# Stepwise substitutions in a minibinder against an Acetobacter DUF3644 protein

The target was a DUF3644 domain-containing protein from Acetobacter.

Target sequence: MTSNAMTNMRLSIGDLTNRPNRAVVQIYTAIELVLKARLFEEHWSLVVAKNPDKDKFDAGDFVSVAFDEACKRLDIVVKDPVPSNAKMSFDALRKIRNKIVHFYTEDMIGDPQVVNNTREVLKEAWNHLHGVIDVTWSKHFHLFKIEIERIESNSMFKR

Starting minibinder sequence: LIFFLLSGSSGRFQKVLKKFLKAAKSGDEDGVEEIFDEVENGDFTEEEKAIFLIFMFIFIKRQ

Here is the predicted structure of the unmutated complex.
Amino acid sequence: MTSNAMTNMRLSIGDLTNRPNRAVVQIYTAIELVLKARLFEEHWSLVVAKNPDKDKFDAGDFVSVAFDEACKRLDIVVKDPVPSNAKMSFDALRKIRNKIVHFYTEDMIGDPQVVNNTREVLKEAWNHLHGVIDVTWSKHFHLFKIEIERIESNSMFKR
Amino acid sequence: LIFFLLSGSSGRFQKVLKKFLKAAKSGDEDGVEEIFDEVENGDFTEEEKAIFLIFMFIFIKRQ
Repeated sequence: MTSNAMTNMRLSIGDLTNRPNRAVVQIYTAIELVLKARLFEEHWSLVVAKNPDKDKFDAGDFVSVAFDEACKRLDIVVKDPVPSNAKMSFDALRKIRNKIVHFYTEDMIGDPQVVNNTREVLKEAWNHLHGVIDVTWSKHFHLFKIEIERIESNSMFKR
Repeated sequence: LIFFLLSGSSGRFQKVLKKFLKAAKSGDEDGVEEIFDEVENGDFTEEEKAIFLIFMFIFIKRQ
């Protein structure tokens, strides 16, 4: 019997931590999408930063909330916050991602101390994102899984 | 939640997601790994790669 628990987590982390700057952007983007998806489950307007307008939202003509505002809305409007330890780990990853986006990345790529710290922050954020999906908001992502399986049986993805 | 995640994605990416869902459903671990490599090395946007990662988190569980 194979240990099936090892196939996804270890392969994904192994590939991602070999390219830590790519992994930072990718995992941070996934974190933001998960937070926005949870807000969308409450109401589309919670995803919109300013002056929500349904026609503009449907057209994609809007600015979505930033990380801090998303966390705030989940806490004070939805009353289903990102756990504080997860938020701390996501914040640490966000700061590294902001350095990559705003700085020339060549200076960061070659420093082993920066690479090792980045890998540690990636591992923590990865583990907390799993906890958010699997525990904190498990009901919402379980319903998503059911919805996807229903749509797949109706051949929606074939188009 | 589905429409929010997929609304900006390409038809090519959606075909890759369908291949992934089929492989995950059948327990085809080698197939899932091949599709992951296809996404990571392909011409997909950073948002599409992040969406794929979310699908892996949802459909491929840790023990």

All structures and effects of substitutions were computed predictions rather than measurements.

## Q14K

The first mutant placed lysine at Q14 in the binder's second helix, where glutamine only grazed target F157. The substitution had no appreciable effect on predicted binding, and the starting design remained the parent sequence.

The lysine lay against F157, and binder I2 gained contact with target M156, while binder L53 lost target W126. The gains and losses may have balanced.

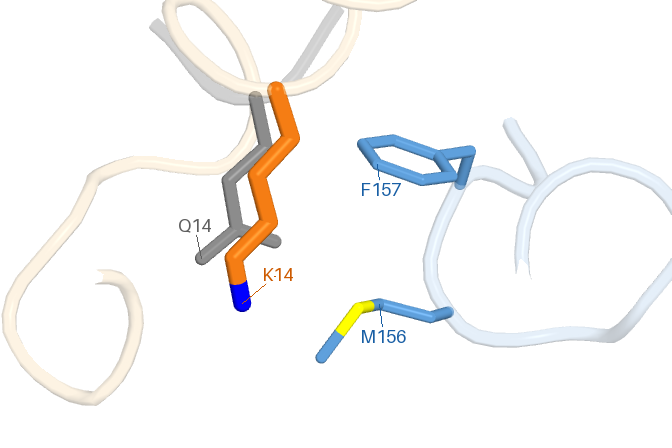
Q14K near target M156 and F157, with the old side chain in gray, the new one in orange and target residues in blue. These views use one predicted model apiece and draw its polar contacts as dashes; the description keeps to bonds found in a majority of the models.

## L53I and F57Y

Two residues in binder helix 4 changed together. L53 had rested on target I27 and W126, and F57 had sat among target W126, L129, H130 and I133. With L53I and F57Y in place, predicted binding was far weaker than for the parent sequence, and both were dropped.

The isoleucine kept the leucine's partners and added target Q26. The tyrosine lost L129 but hydrogen-bonded to target D134 and the H130 backbone. A hydroxyl may be costly in this largely nonpolar pocket, and a beta-branched isoleucine may suit the helix less well, but the two effects could not be separated.

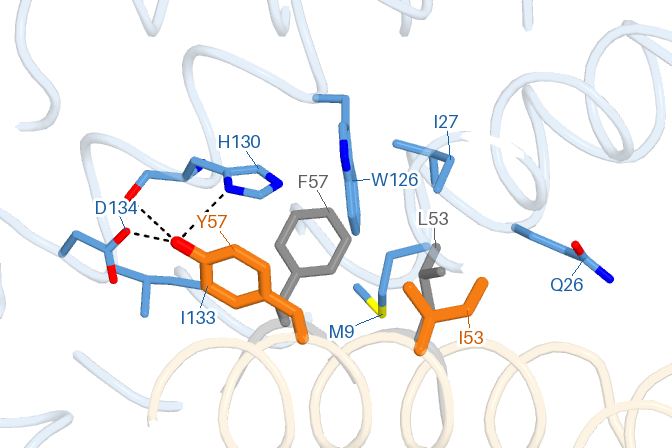
L53I and F57Y with target Q26, I27, W126, H130, I133 and D134.

## F59L

In helix 4, binder F59 lay across target K145 and I148. Replacing it with leucine gave a worse binder in the prediction, so phenylalanine stayed.

The leucine held I148, lost K145 and met target M6 as the binder shifted on the target. The broad ring probably spanned I148 and the hydrocarbon stem of K145 in a way that leucine could not.

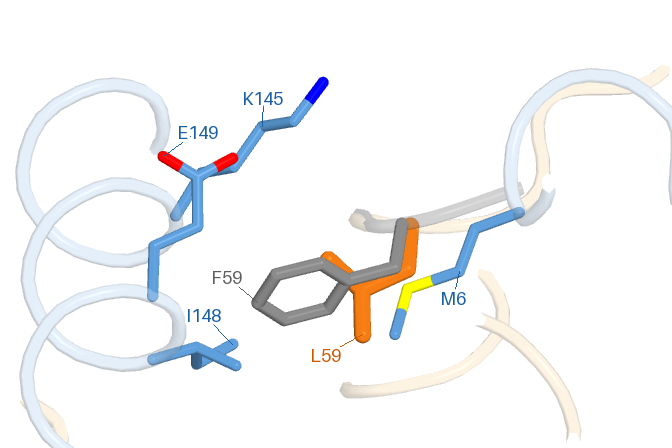
F59L with target M6, K145, I148 and E149.

## I60N

Binder I60, in the loop after helix 4, made only glancing contact with target N8. When I60N was introduced into the parent sequence, modelled binding was weakened, and the mutant was set aside.

The asparagine nevertheless touched target M9, R10 and L11 and hydrogen-bonded to the backbone of the last two. These gains did not explain the result, although polar groups must give up bonds to water, so new hydrogen bonds need not bring a net benefit.

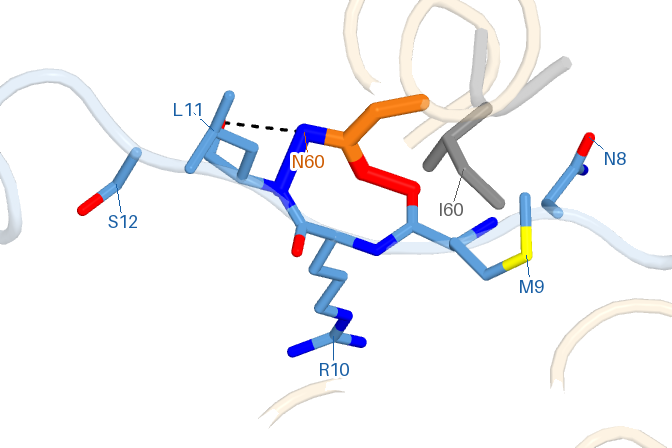
I60N beside target N8, M9, R10, L11 and S12.

## F36K and K61R

This mutant altered binder F36, in helix 3 against target S12, and binder K61, in the terminal loop just brushing target A5 and N8. F36K and K61R together were predicted to be neutral, and neither was kept.

The new lysine formed a salt bridge with target D15, and the arginine skimmed target M9. Binder E40 and K49 both lost target Q26, and binder I2 lost target I151, which may have offset the salt bridge.

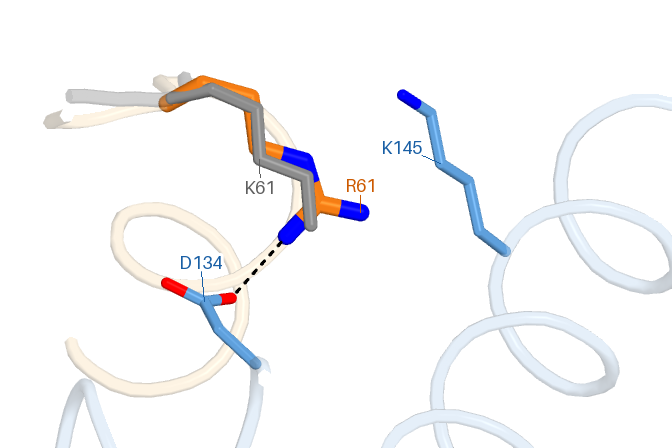
K61R with target D134 and K145.

## F57M

Binder F57, in the pocket formed by target W126, L129, H130 and I133, was next changed alone to methionine. With F57M in place, computed binding was stronger, and this mutant became the parent sequence.

Methionine kept the same partners. Elsewhere, binder E40 gained a salt bridge with target R22, while binder I2 and L53 lost target I151 and I27, respectively. A flexible, nonpolar chain probably fitted the pocket more easily than a rigid ring, a reading consistent with the earlier tyrosine mutant.

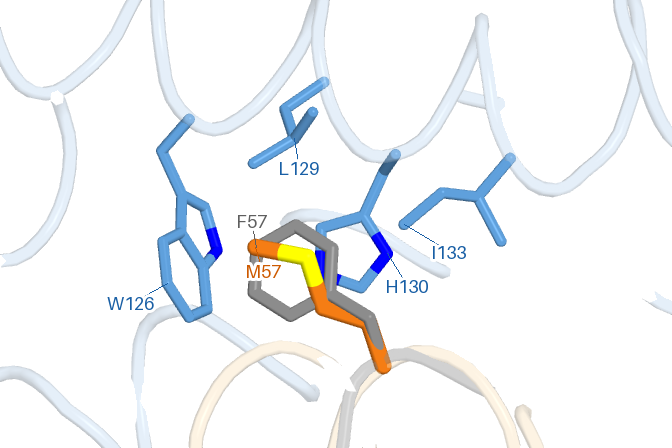
F57M among target W126, L129, H130 and I133.

## E29D

Binder E29, in helix 3, scarcely reached target R10. Shortening it to aspartate brought no real change in predicted binding, and the parent sequence stood.

The aspartate hydrogen-bonded to target S3 and the N4 backbone, while binder M56 lost target L11. Chain ends are often mobile, so bonds to the target's N terminus may have been worth little.

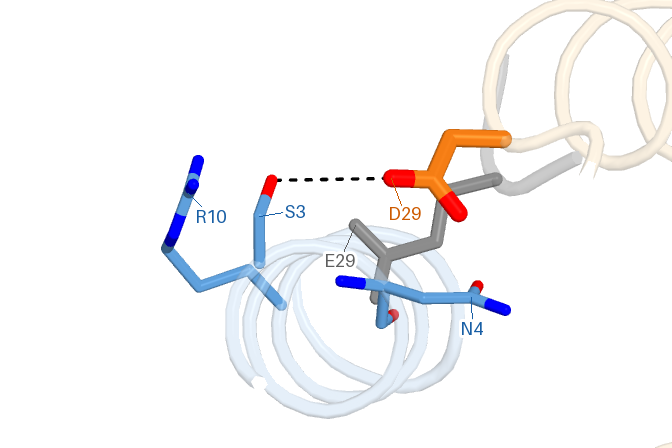
E29D near target S3, N4 and R10.

## F36S

By this stage, binder F36 in helix 3 had only a faint contact with target D15. When F36S was introduced, predicted binding improved, and the serine joined M57 in the parent sequence.

Serine had no lasting contact with the target, so direct interactions did not explain the gain. Binder L1, I2 and K25 picked up target H140, I151 and M6, respectively, and binder E40 lost a backbone hydrogen bond with target R22. Removing a bulky, little-used side chain may have let the binder settle differently.

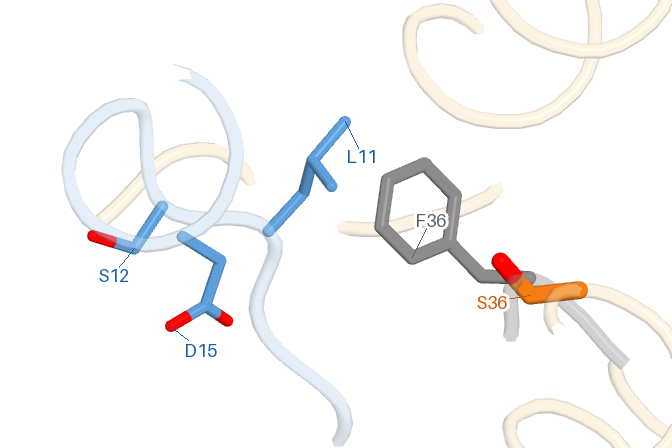
F36S near target L11, S12 and D15.

## E46D

Early in helix 4, binder E46 leaned on target V25. E46D had essentially no effect on modelled binding and was not retained.

The shorter side chain only brushed V25 and target T29, and binder L1 lost target H140. The contact with V25 apparently contributed little.

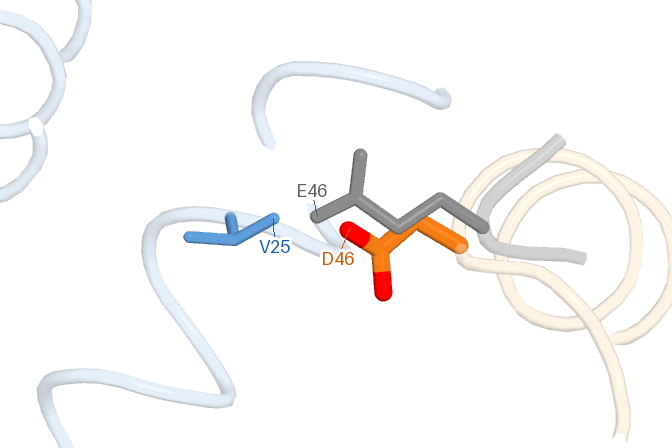
E46D beside target V25.

## K18T and I51F

Binder K18 in helix 2 rested against target F157, and binder I51 in helix 4 lightly touched target L33. With K18T and I51F in place, binding was predicted to be far weaker than for the parent sequence, and the pair was discarded.

The threonine stayed on F157 and hydrogen-bonded to its backbone, while the phenylalanine reached target F144. The contacts gained with F36S disappeared. The new ring may have crowded the binder residues already around F144, although threonine's poor helix propensity could also have contributed.

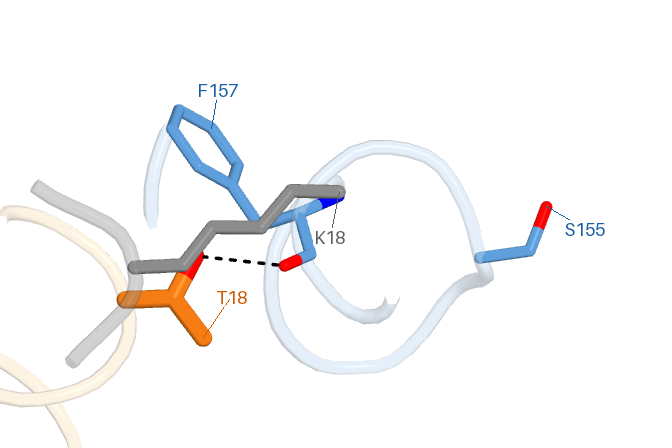
K18T with target S155 and F157.

## K18L

Binder K18, still against target F157, was then replaced alone by leucine. The result was no change to speak of in computed binding, and lysine was kept.

The leucine only grazed target E152 and F157, and binder I58 gained a backbone hydrogen bond with target K145. Lysine thus seemed dispensable here, which cast suspicion on I51F in the previous mutant without clearing threonine.

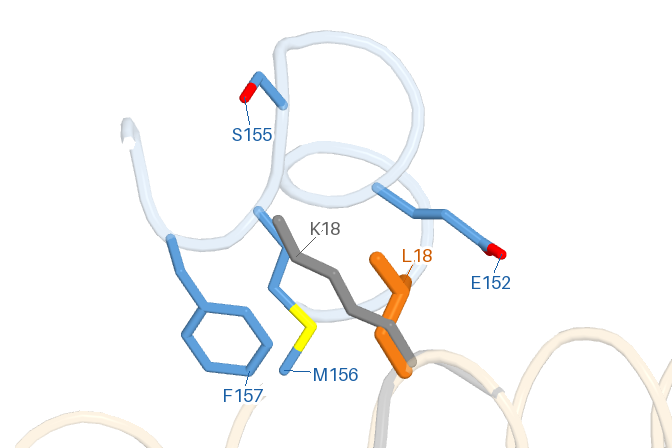
K18L near target E152, S155, M156 and F157.

## S7R

Binder S7, in helix 1, had no consistent partner on the target. When S7R was introduced, predicted binding was left essentially unchanged, so the parent sequence stayed as it was.

Arginine was long enough to lie against the target's own F57 and hydrogen-bond to its backbone. The cost of ordering so flexible a side chain may have cancelled the benefit.

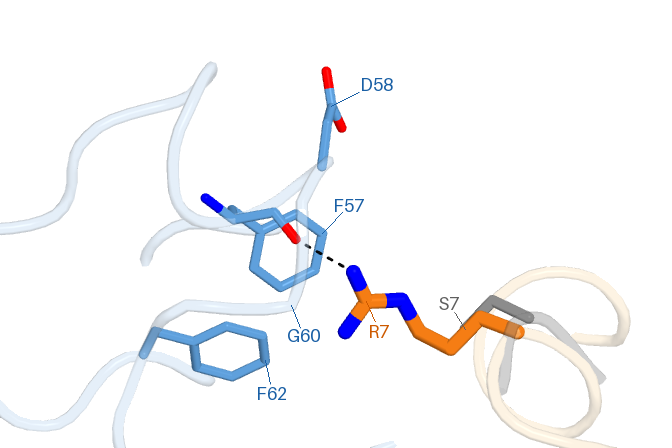
S7R with target F57, D58, G60 and F62.

## L1M and S7R

The next mutant combined S7R with methionine at the binder's N terminus. S7 had been free of steady contacts, whereas L1 had touched target A37, E41, H140, F141 and F144 and made a backbone hydrogen bond with E41. The pair was favorable for predicted binding, and both substitutions entered the parent sequence.

Methionine kept those contacts except for H140 and the hydrogen bond. The arginine bonded to the backbones of target F57 and D58, binder L5 gained target A37, and binder K25 lost target M6. Because S7R alone had been neutral in the same parent, L1M appeared to make the difference, either by itself or in cooperation with the arginine. Its unbranched chain may have helped helix 1 seat against the target.

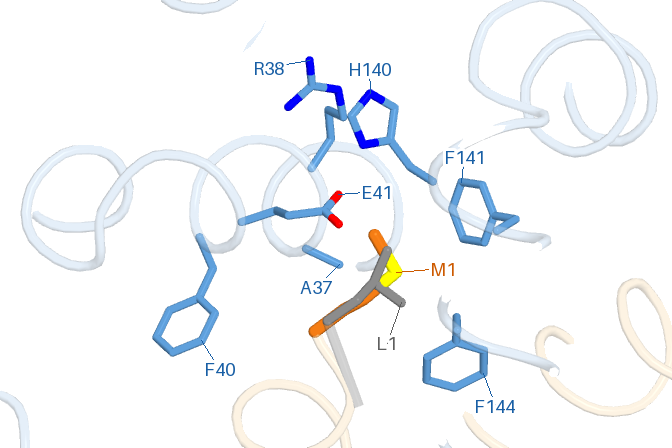
L1M among target A37, E41, H140, F141 and F144.

## Q14K in the new parent sequence

Binder Q14 in helix 2 now made no stable contact with the target. With Q14K in place, modelled binding was about the same as for the parent sequence, and glutamine stayed.

Lysine again reached target F157. A neutral result in both backgrounds suggested that this contact added little.

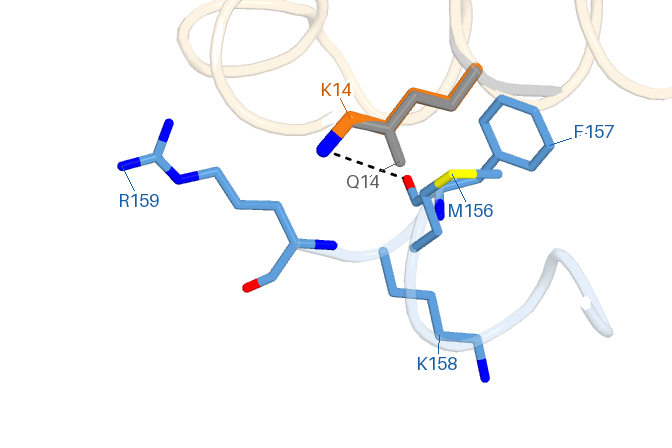
Q14K near target M156, F157, K158 and R159.

## Q14K and A50G

Lysine at the unengaged Q14 was next paired with glycine at binder A50, which sat against target T29 and A30 from helix 4. The pair produced no clear change in predicted binding and was not carried forward.

The lysine met target F157, while glycine only skimmed target Q26, T29, A30 and L33. Binder M1, L6 and L53 gained target H140, F157 and Q26, respectively, perhaps making up for the missing methyl group.

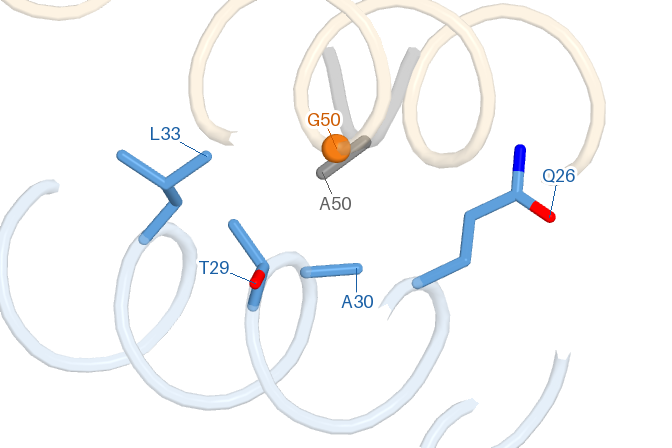
A50G facing target Q26, T29, A30 and L33.

## A50L and F55L

This mutant put leucine at two positions in binder helix 4: A50, against target T29 and A30, and F55, against target F144 and I148. When both were introduced, computed binding was greatly weakened, and neither was kept.

L50 touched target Q26 and T29 but not A30, while L55 kept the ring's partners. Binder E47 and L53 lost target L33 and I27, though helix 2 gained contacts. As glycine had been tolerated at position 50, leucine may have been too large and wedged the helix away. Loss of the ring at position 55 could also have been responsible.

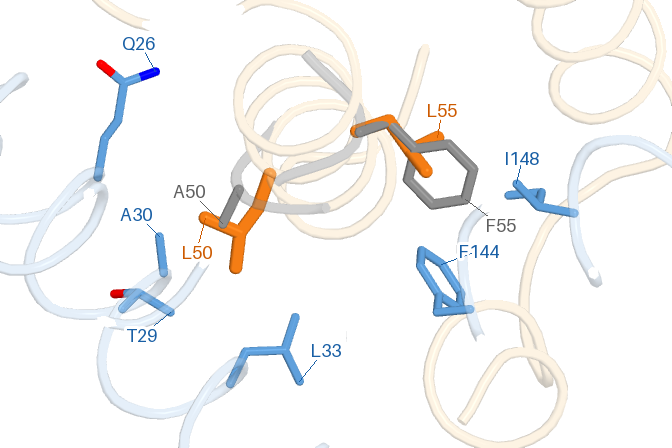
A50L and F55L with target Q26, T29, A30, L33, F144 and I148.

## I2L

At the start of helix 1, binder I2 nestled among target F144, E147, I148 and I151. I2L had no notable effect on predicted binding, and isoleucine remained.

Leucine held only F144 and I148, and binder L5 lost target A37. Covering F144 and I148 was probably the main role of position 2, and either isomer could fill it.

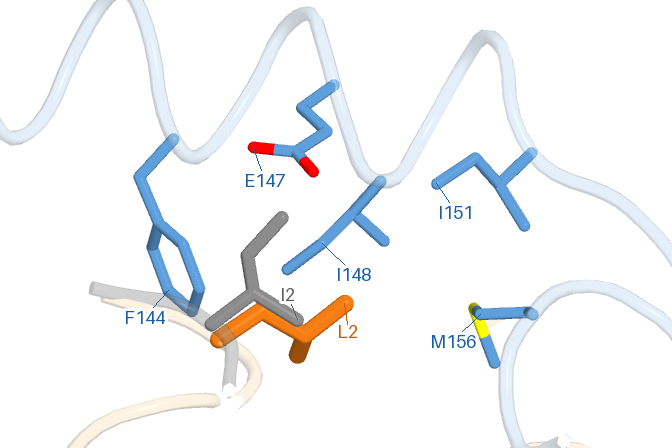
I2L with target F144, E147, I148, I151 and M156.

## L5I

One turn along helix 1, binder L5 contacted target A37 and F144. With L5I in place, expected binding roughly matched that of the parent sequence, which was retained.

Isoleucine kept both partners. Binder F3 and F59 gained target R159 and E149, and binder E47 lost target L33. The site seemed indifferent to where a nonpolar side chain of this size branched.

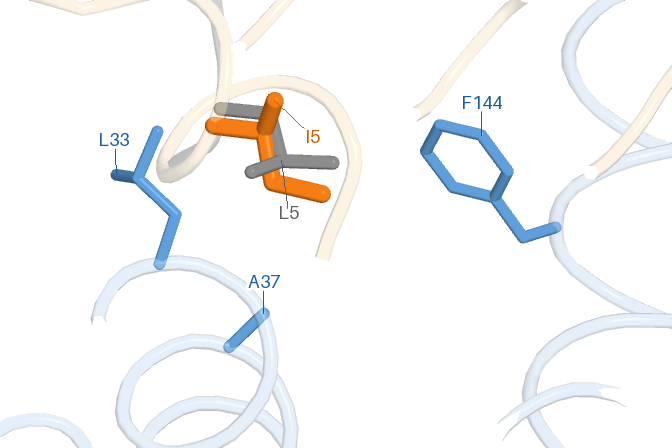
L5I near target L33, A37 and F144.

## K18L in the new parent sequence

Binder K18 in helix 2 no longer had a steady partner on the target. Changing it to leucine made little difference to predicted binding, and the substitution was not adopted.

This time leucine lay against target F157. As with Q14K, reaching that ring apparently offered little advantage.

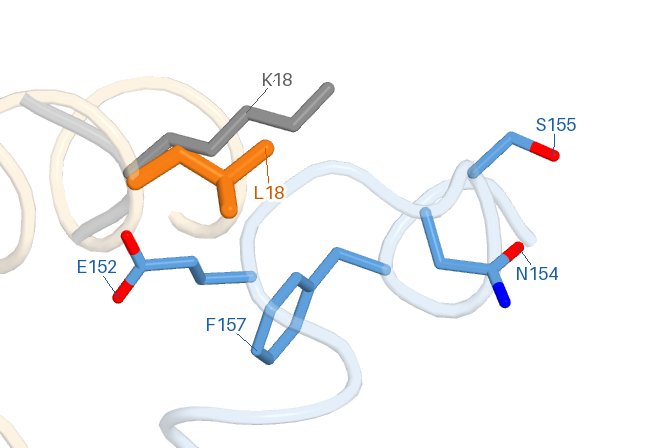
K18L with target E152, N154, S155 and F157.

## The final design

The best design carried L1M, S7R, F36S and F57M. It was predicted to bind far better than the starting design, and its interface was modelled with confidence.

Final sequence: MIFFLLRGSSGRFQKVLKKFLKAAKSGDEDGVEEISDEVENGDFTEEEKAIFLIFMMIFIKRQ

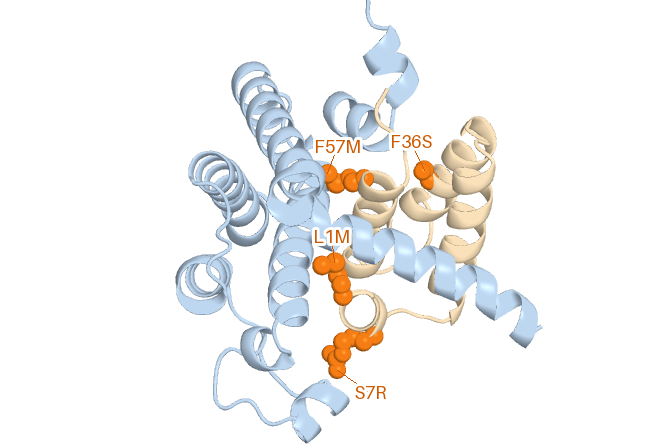
The final complex, with the target in pale blue, the binder in pale orange and the side chains changed by L1M, S7R, F36S and F57M as orange spheres.

## What this target wants from a binder

The predictions favored a mostly nonpolar face built from binder helices 1 and 4. In helix 4, A50, L53 and I54 covered the target surface around I27, A30, L33 and V34, while F55, I58 and F59 covered the stretch from target F141 to I148. Flexible methionine was preferred at binder position 57, against target W126, L129, H130 and I133, and phenylalanine was preferred to leucine at position 59. Small residues suited position 50.

At the binder's N terminus, M1, I2, F4 and L5 gathered around target A37 and F144. The predictions favored methionine at position 1 together with arginine at position 7, which reached the target backbone, and accepted leucine or isoleucine at positions 2 and 5. In helix 3, they preferred serine to phenylalanine at position 36, and binder E40 supplied a salt bridge to target R22.

The predictions argued against F59L and I60N, and strongly against L53I with F57Y, K18T with I51F, and A50L with F55L, though no member of these pairs was tested alone. Extra contacts with the target's N terminus or F157 were no reliable route to improvement. The fit of side chains against the target's nonpolar helical surface appeared to matter more.